Interviewer: This site, on a PH domain-containing protein from Pseudonocardia, offers an exposed strand edge where greasy side chains sit among many charged ones. A binder has to cover that surface while making up for the water it displaces. Ours is a 64-residue minibinder.

The target: MAWWRRSGPDLSEFTREGLLHQETVGGTITYRHYRAPGRSSSWAKELRRWTVILTQRRFTVLGPHGPVVDVPWTDRRFATLDIGLDGEKLLIVVDVSAFSADASGRVEVRARCADSAALLGMVRSLQRHVS

The starting binder: NYTKDEAEDIKDRIEDALKQDPDNQNVSVSVIEDDGDYSVRVAAGPSNESQRPRLDALLDALEQ

The predicted pose of the binder on its target:
């Protein structure tokens, strides 16, 4: 079971929050030294489709089982995310233990957005409101 | 988030590419199903650590 397997907000909630960006793209998730109840992996990579969503309240990346990233701009754990670029992909590096009491490891989410650099700029601008 | 047919095609393509290098024999490829959504997982244990950069490059090339 993945550490983020839970219900997340739906589309109407994102719209109510002030939707700024929504994009469905291909990408991957890489698990490094991952440990969770019922699953551990030294290394694994999954090919996924992501929906990347920015609202006035949060940064969200949705997968098929719910959000893999779902962090309000005001959440103190936002600072534990390392968000940048890997070539033309948006890269989000997650310390799993910052978001889960019973899982650990490093997870790398990559999304091939149409303009990942522009999207990263939006994320950093929105994050600046909090810091 | 793939259909079953899409995921099986991706898995077949990954498996075909892995055959090119016998060092990949302990690399597993599987289709993962959950509630009608499908994805493809490639897993390598500690014994495959030296192959991970090549696996990353392979999967990046096939992602398109």
């Amino acid at each position: 079971m993945a550490w983020w397997r839970r219900s997340g907000p739906d589309l109407s909630e994102f719209t109510r929050e002030g939707l700024l960006h929504q994009e469905t793209v291909g990408g991957t998730i890489t698990y490094r030294h991952y440990r969770a109840p019922g699953r551990s992996s030294s290394w694994a990579k999954e090919l996924r489709r992501w929906t990347v969503i920015l609202t006035q309240r949060r940064f969200t990346v949705l997968g098929p089982h719910g959000p893999v990233v779902d962090v309000p701009w005001t959440d103190r754990r936002f600072a534990t995310l390392d968000i940048g670029l890997d070539g033309e992909k948006l890269l989000i590096v997650v310390d799993v233990s910052a978001f889960s009491a019973d899982a650990s490891g490093r997870v790398e989410v990559r999304a091939r957005c149409a303009d990942s650099a522009a999207l990263l700029g939006m994320v950093r601008s929105l994050q600046r409101h909090v810091s | 988030n793939y259909t079953k047919d899409e995921a099986e095609d991706i898995k077949d393509r990954i498996e075909d590419a892995l055959k090119q290098d016998p060092d990949n024999q302990n690399v597993s490829v599987s289709v993962i199903e959950d509630d009608g959504d499908y994805s493809v997982r490639v897993a390598a244990g500690p014994s495959n650590e030296s192959q991970r950069p090549r696996l990353d490059a392979l999967l990046d090339a096939l992602e398109q």

How do they meet?

Designer: All structures and outcomes here are computed, not measured, so real binding may differ. The binder's second strand runs along the target's edge, with its Val40, Val42 and Ala44 making backbone hydrogen bonds to target Leu47, Lys45 and Trp43. Its second helix lies across those target side chains.

Interviewer: Each round starts from the best design so far. What do V40I and R52E do to the interaction?

Designer: Nothing notable; it is predicted to hold. On the binder's strand, Ile40 keeps the backbone pairing and adds packing against target Leu47. On the helix, Glu52 trades arginine's hydrogen bond to target Ser42 for one to Trp43 and salt bridges to Arg32 and Lys45. Binder Glu63 loses target Gly27 and Lys89, so gains and losses may cancel. The starting design stays.

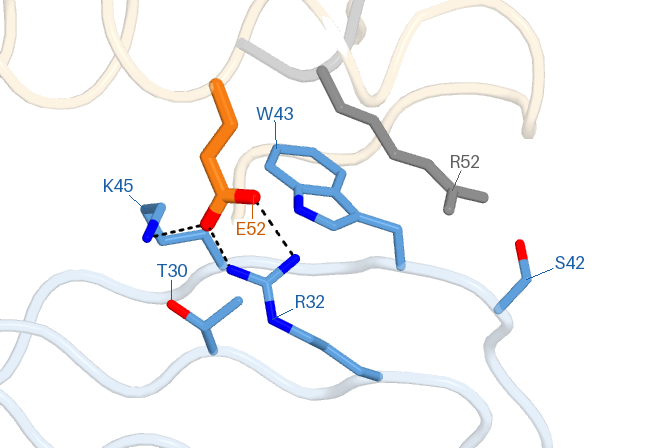
R52E, with the old side chain gray, the new one orange, and target Arg32, Ser42, Trp43 and Lys45 blue. Dashes in these pictures mark polar contacts in a single prediction; the description keeps to bonds found in a majority of the models.

Interviewer: How does D37E change binding?

Designer: It leaves predicted binding as is. Either acid at this second-strand position rests against target Pro64, so the extra carbon finds nothing new. Binder Asp34 loses its salt bridge to target Arg5, and the swap is dropped.

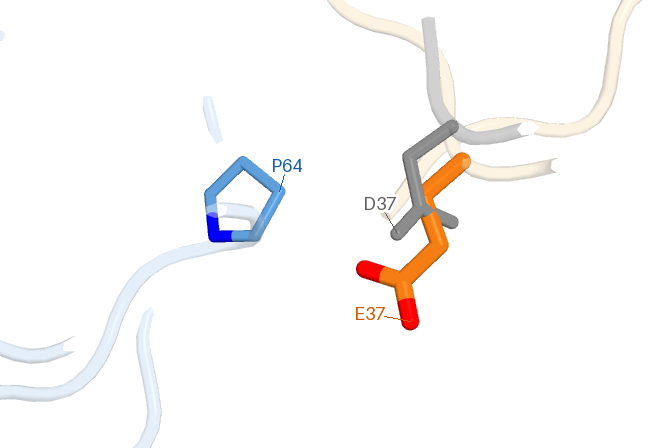
D37E beside target Pro64.

Interviewer: What do S39A and A43L do to affinity?

Designer: They raise it in the prediction, and both are kept. Both sit on the pairing strand. Ala39 lies against target Arg48 as serine did, while Leu43 packs against target Ala44, which alanine only grazed. Added nonpolar contact may help, but neither swap can be credited alone.

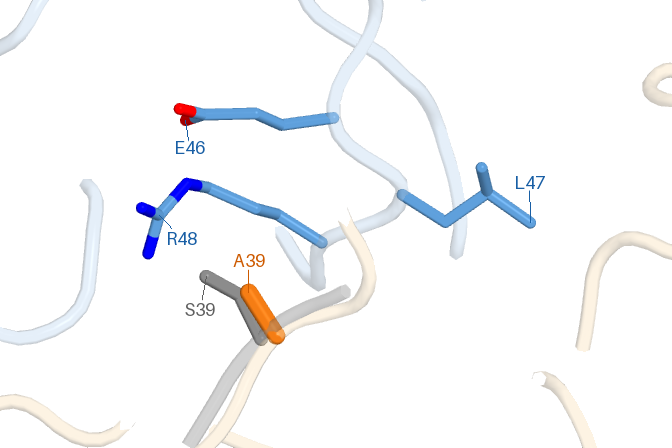
S39A beside target Glu46, Leu47 and Arg48.

Interviewer: Say what R52Y does to the interaction.

Designer: It tightens the modelled interaction greatly and is carried forward. Arginine touched target Trp43; tyrosine covers both Trp43 and Ser42. Binder Asp56 also gains packing and a hydrogen bond with that tryptophan, and binder Pro46 meets target Ser42, though salt bridges to target Lys89 go. An aromatic ring plausibly suits the flat indole better than a flexible, positive chain does in these basic surroundings.

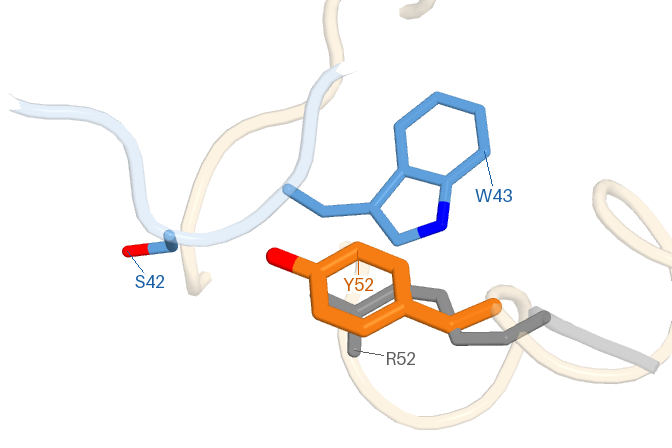
R52Y with target Ser42 and Trp43.

Interviewer: How do L59A and E63A change binding?

Designer: They boost predicted binding, and both stay. On the binder's second helix, Leu59 touched target Trp43 and Lys45, whereas Ala59 touches Lys45 and Leu47. Just past the helix, Ala63 keeps a backbone hydrogen bond to target Arg112 but now packs against Gly27 and Leu47. Binder Val40 reaches that leucine too. Together, the smaller side chains may let the helix settle closer.

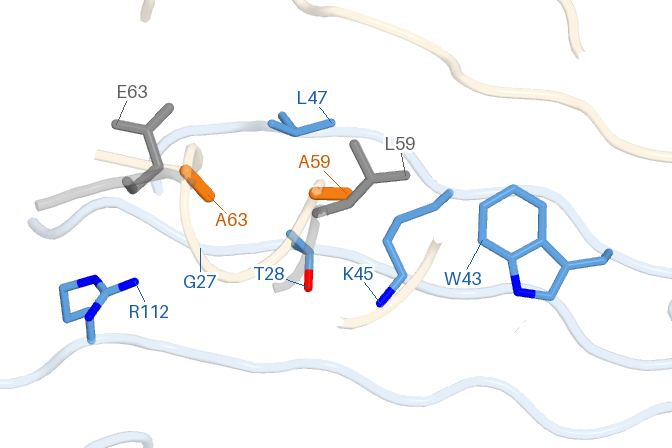
L59A and E63A with target Gly27, Trp43, Lys45, Leu47 and Arg112.

Interviewer: What happens to affinity with N1M and R41L?

Designer: It is expected to stay level, so neither is kept. At the binder's tip, Met1 retains the backbone bond to target Arg49 but leaves Pro64. On the strand, Leu41 gives up arginine's salt bridge to target Glu46, but also removes a like charge near target Arg39. That relief, or a new bridge from binder Asp37 to target Arg48, may compensate.

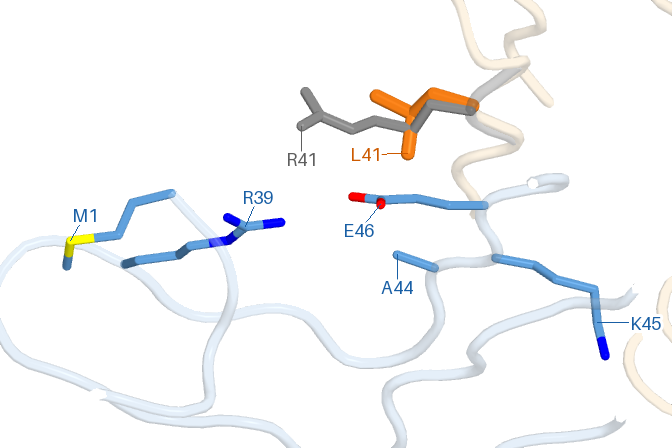
R41L near target Arg39, Ala44, Lys45 and Glu46.

Interviewer: What do N1R and D56N do to the interaction?

Designer: They are predicted to loosen it and are discarded. Binder Arg1 keeps asparagine's contacts. On the helix, Asp56 formed salt bridges to target Arg32 and Lys45 and a hydrogen bond to Trp43; neutral Asn56 engages only Lys45. The lost charge is the likelier cause, although the swaps come together.

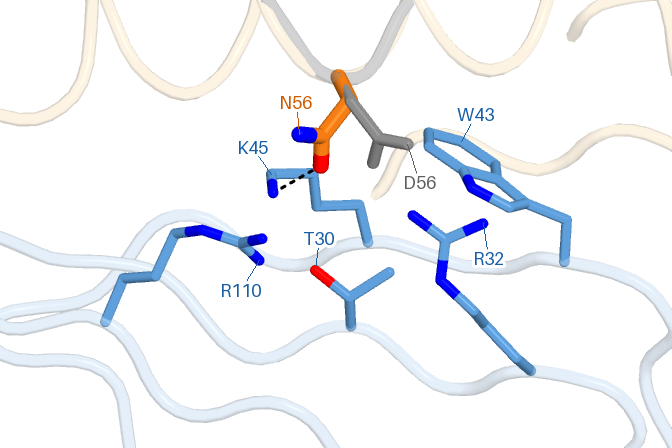
D56N among target Arg32, Trp43 and Lys45.

Interviewer: Explain how N1G and D60E change binding.

Designer: Computed binding stays as is, and neither is adopted. Binder Gly1 keeps the backbone bond to target Arg49 and loses Pro64. On the helix, Glu60 still bonds to target Thr28 and Lys45, while its other salt bridge moves from Arg110 to Lys89. This basic patch seems to accept either length of acid.

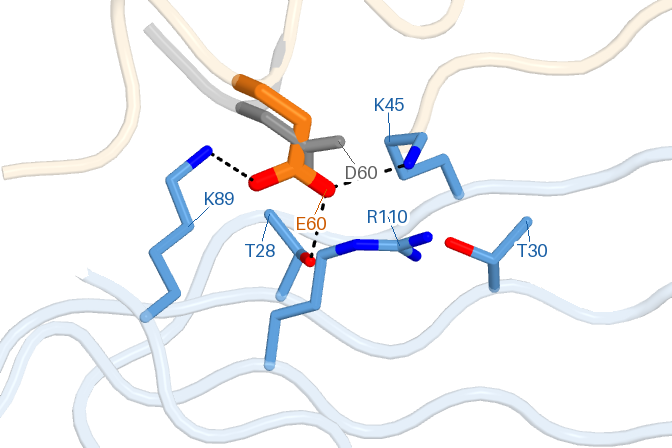
D60E among target Thr28, Lys45, Lys89 and Arg110.

Interviewer: What do I14R and A63L do to affinity?

Designer: They reduce predicted affinity sharply, so both go. Arg14, on the binder's first helix, still touches target Leu47, but puts a charge beside a greasy group. Binder Leu63 also keeps that leucine while shifting from target Gly27 to Thr28. Binder Ala59 loses the leucine, and Glu6 its salt bridge to target Arg49. Buried charge, crowding or both could be responsible.

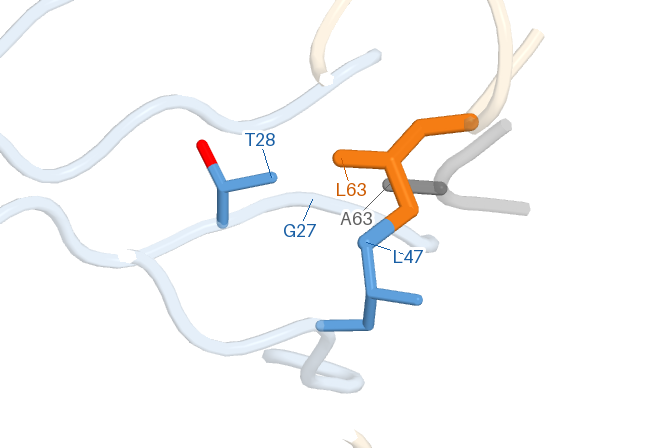
A63L beside target Gly27, Thr28 and Leu47.

Interviewer: And the interaction with Y52R and D56L?

Designer: It loosens greatly in the model, and neither is kept. Binder Arg52 has no lasting contact where tyrosine lay on target Trp43. Binder Leu56 still packs, but cannot make aspartate's polar bonds. The tryptophan also loses binder Leu55 and its backbone pairing with binder Ala44, suggesting this end of the interface is coming apart.

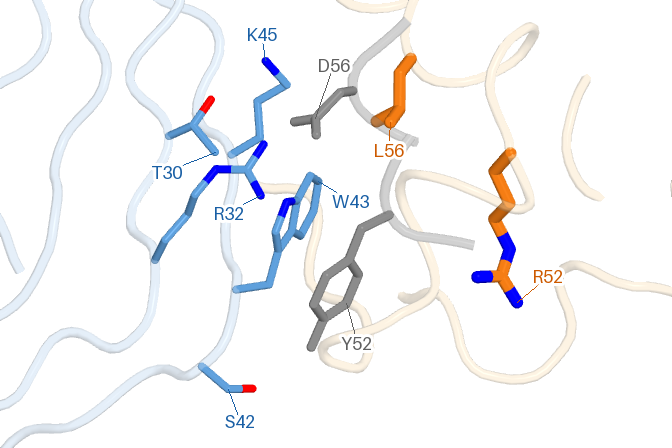
Y52R and D56L with target Arg32, Ser42, Trp43 and Lys45.

Interviewer: How do I14V and R41E change binding?

Designer: They leave modelled binding much the same and are dropped. The binder's shorter Val14 hardly reaches target Leu47, and its Glu41 faces target Glu46 with a like charge instead of a salt bridge. Binder Asp34 gains a bridge to target Arg6. Again, the bridge from position 41 looks dispensable.

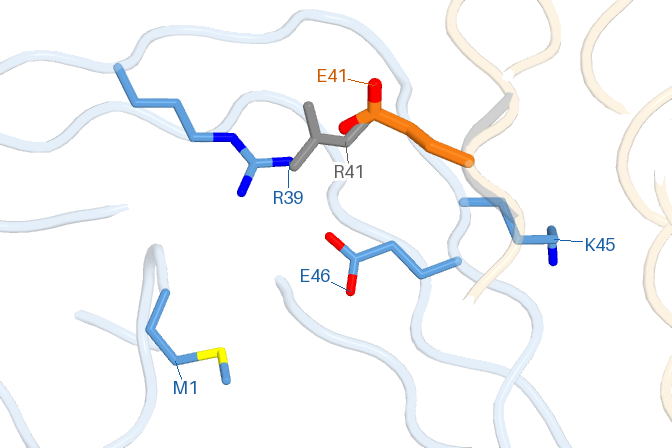
R41E near target Arg39, Lys45 and Glu46.

Interviewer: What do N1G and Y52K do to affinity?

Designer: They are expected to reduce it, so neither stays. Binder Gly1 loses target Pro64, which was tolerated earlier, so suspicion falls on Lys52. It still touches target Trp43, but binder Asp56 loses that tryptophan and binder Pro46 loses target Ser42. Those contacts arrived with tyrosine, so its ring may organize its neighbours.

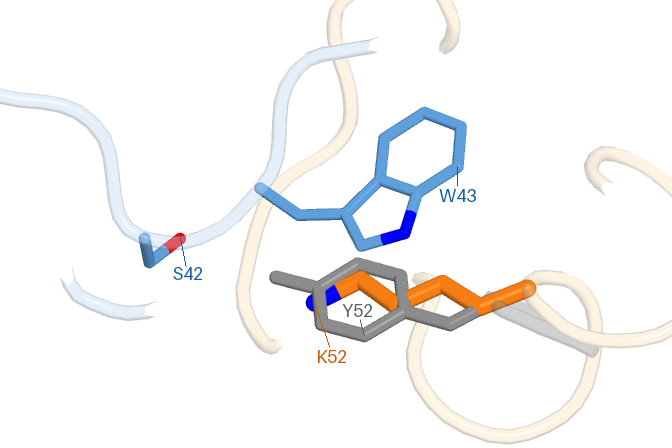
Y52K with target Ser42 and Trp43.

Interviewer: Say what A59K and A63P do to the interaction.

Designer: They loosen the predicted interaction severely and are rejected. Both binder alanines touched target Leu47. Now Lys59 only brushes target Lys45, and Pro63 has no stable partner. Binder Val40 also stops packing against the leucine. Lysine brings positive charge to a basic surface and proline restricts the backbone; either might unseat the helix.

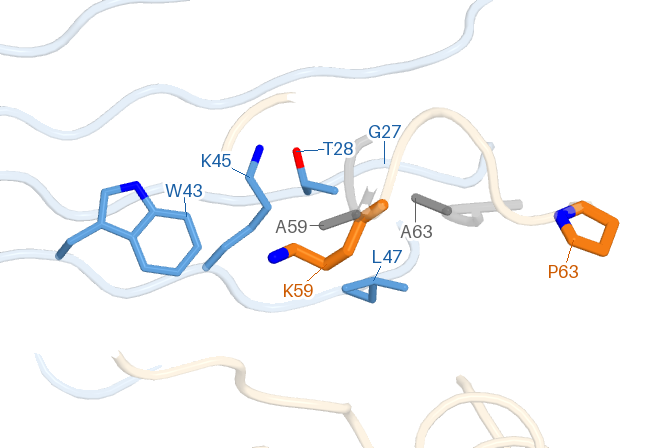
A59K and A63P with target Gly27, Lys45 and Leu47.

Interviewer: How do Y2L and Q64M change binding?

Designer: Hardly at all in the prediction, and neither is retained. Binder Leu2 keeps target Arg49 but loses tyrosine's contacts with Leu47 and Arg48. At the binder's other end, Met64 loses the backbone bond to target Arg49. These terminal contacts apparently contribute little.

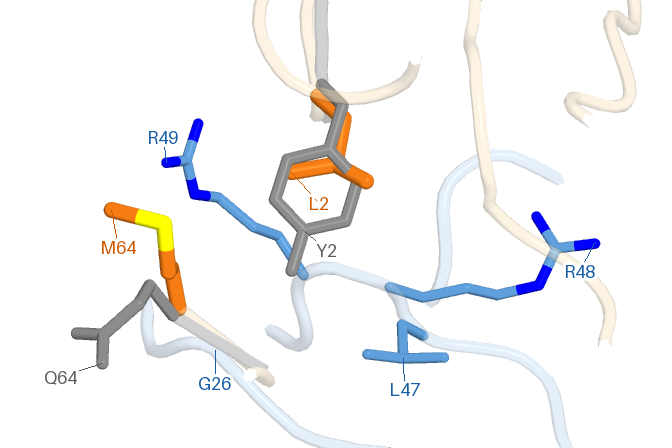
Y2L and Q64M with target Gly26, Leu47, Arg48 and Arg49.

Interviewer: What about affinity with L43E and G45P?

Designer: They leave computed affinity alone and are set aside. On the binder's strand, Glu43 lies against target Ala44 as leucine did, adding a hydrogen bond to Ser41. In the following loop, glycine only skimmed target Ser42, and proline makes no lasting contact. Leucine itself seems unnecessary at position 43.

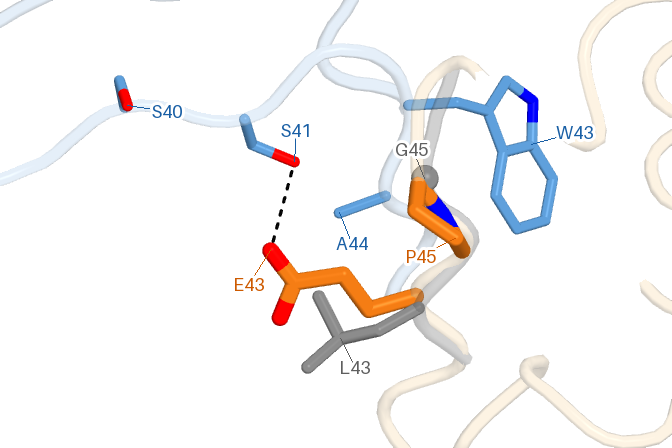
L43E and G45P near target Ser41, Trp43 and Ala44.

Interviewer: What does N1D do to the interaction?

Designer: It is expected to hold, and the swap is not kept. Binder Asp1 stays against target Pro64 but loses the backbone bond to Arg49, which suggests that bond matters little.

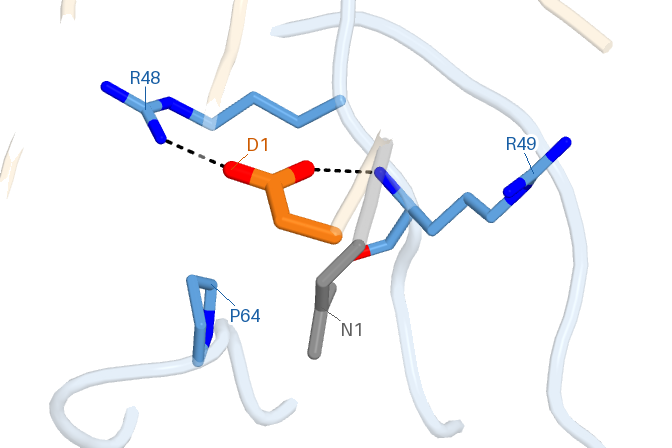
N1D near target Arg48, Arg49 and Pro64.

Interviewer: Explain how A61R and L62Y change binding.

Designer: They leave predicted binding as is, so both are dropped. They sit late in the binder's second helix, where the old residues only graze target Arg112 and Leu47. Arg61 finds no steady partner and Tyr62 still just skims the leucine, so the added bulk seems to miss the interface.

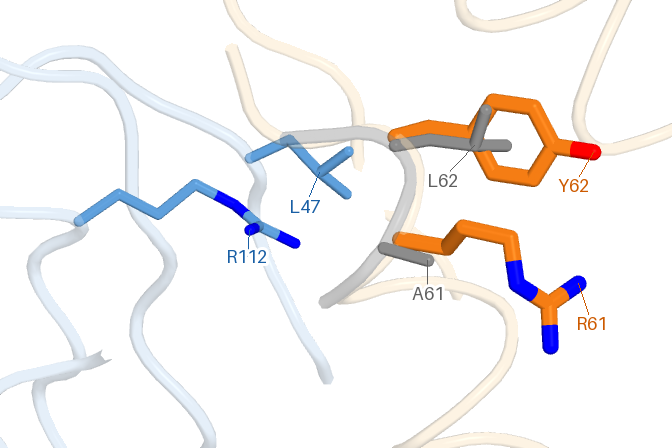
A61R and L62Y with target Leu47 and Arg112.

Interviewer: What do D37E and A61Y do to affinity?

Designer: Modelled affinity is about the same, and neither is adopted. Binder Glu37 keeps target Pro64 but loses His65, while binder Tyr61 scarcely meets target Arg112, like alanine before it. Both positions appear peripheral.

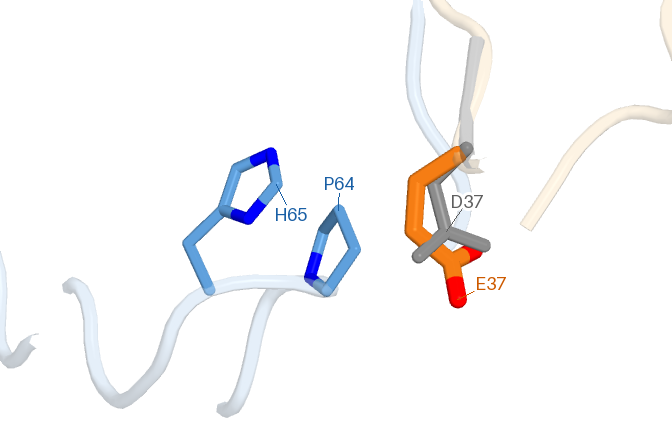
D37E next to target Pro64.

Interviewer: What does D56M do to the interaction?

Designer: It loosens the predicted interaction, so aspartate stays. Binder Met56 preserves the packing against target Trp43 and Lys45, but loses the salt bridges to Arg32 and Lys45 and the hydrogen bond to Trp43. This swap comes alone, which supports the inference that filling the space cannot replace the carboxylate.

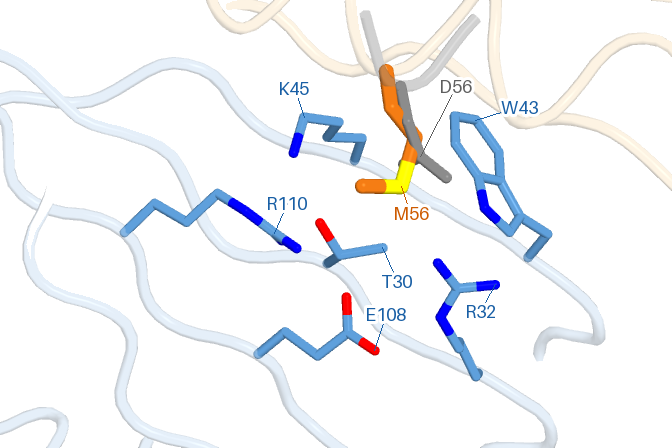
D56M among target Arg32, Trp43 and Lys45.

Interviewer: Which design comes out best overall?

Designer: The one carrying S39A, A43L, R52Y, L59A and E63A. It is predicted to bind far better than the start, with a confidently modelled interface.

Its sequence: NYTKDEAEDIKDRIEDALKQDPDNQNVSVSVIEDDGDYAVRVLAGPSNESQYPRLDALADALAQ

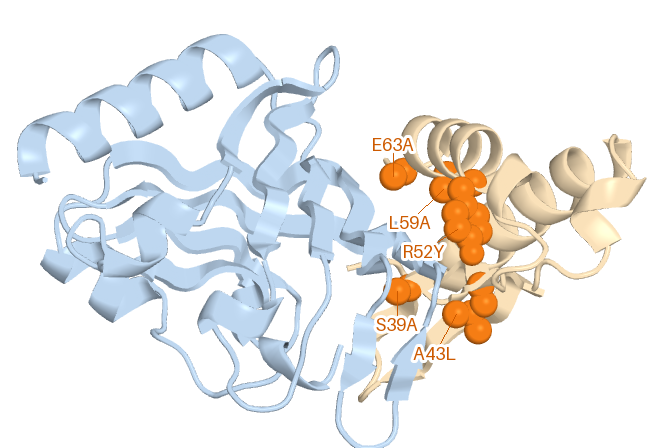
The final complex, with the target pale blue, the binder pale orange and side chains that differ from the start as orange spheres.

Interviewer: What does this target want from a binder?

Designer: The predictions favor a strand that pairs through binder positions 40, 42 and 44, backed by a helix covering target Trp43, Lys45 and Leu47. The clearest preferences, each isolated by a single swap, are binder Tyr52 against the tryptophan and Asp56 between target Arg32 and Lys45. Alanines at binder positions 59 and 63 are favored as a pair near target Leu47, and either acid serves at binder position 60. Binder Ala39 and Leu43 help together, though their shares are unknown.

The predictions argue against a positive side chain at binder position 52 or a neutral one at 56. They also disfavor Arg14 with Leu63, and Lys59 with Pro63, so charge, bulk and backbone strain around the target's leucine deserve caution. The binder's termini and positions 37, 41, 45, 61 and 62 tolerate the swaps tried, with no predicted gain.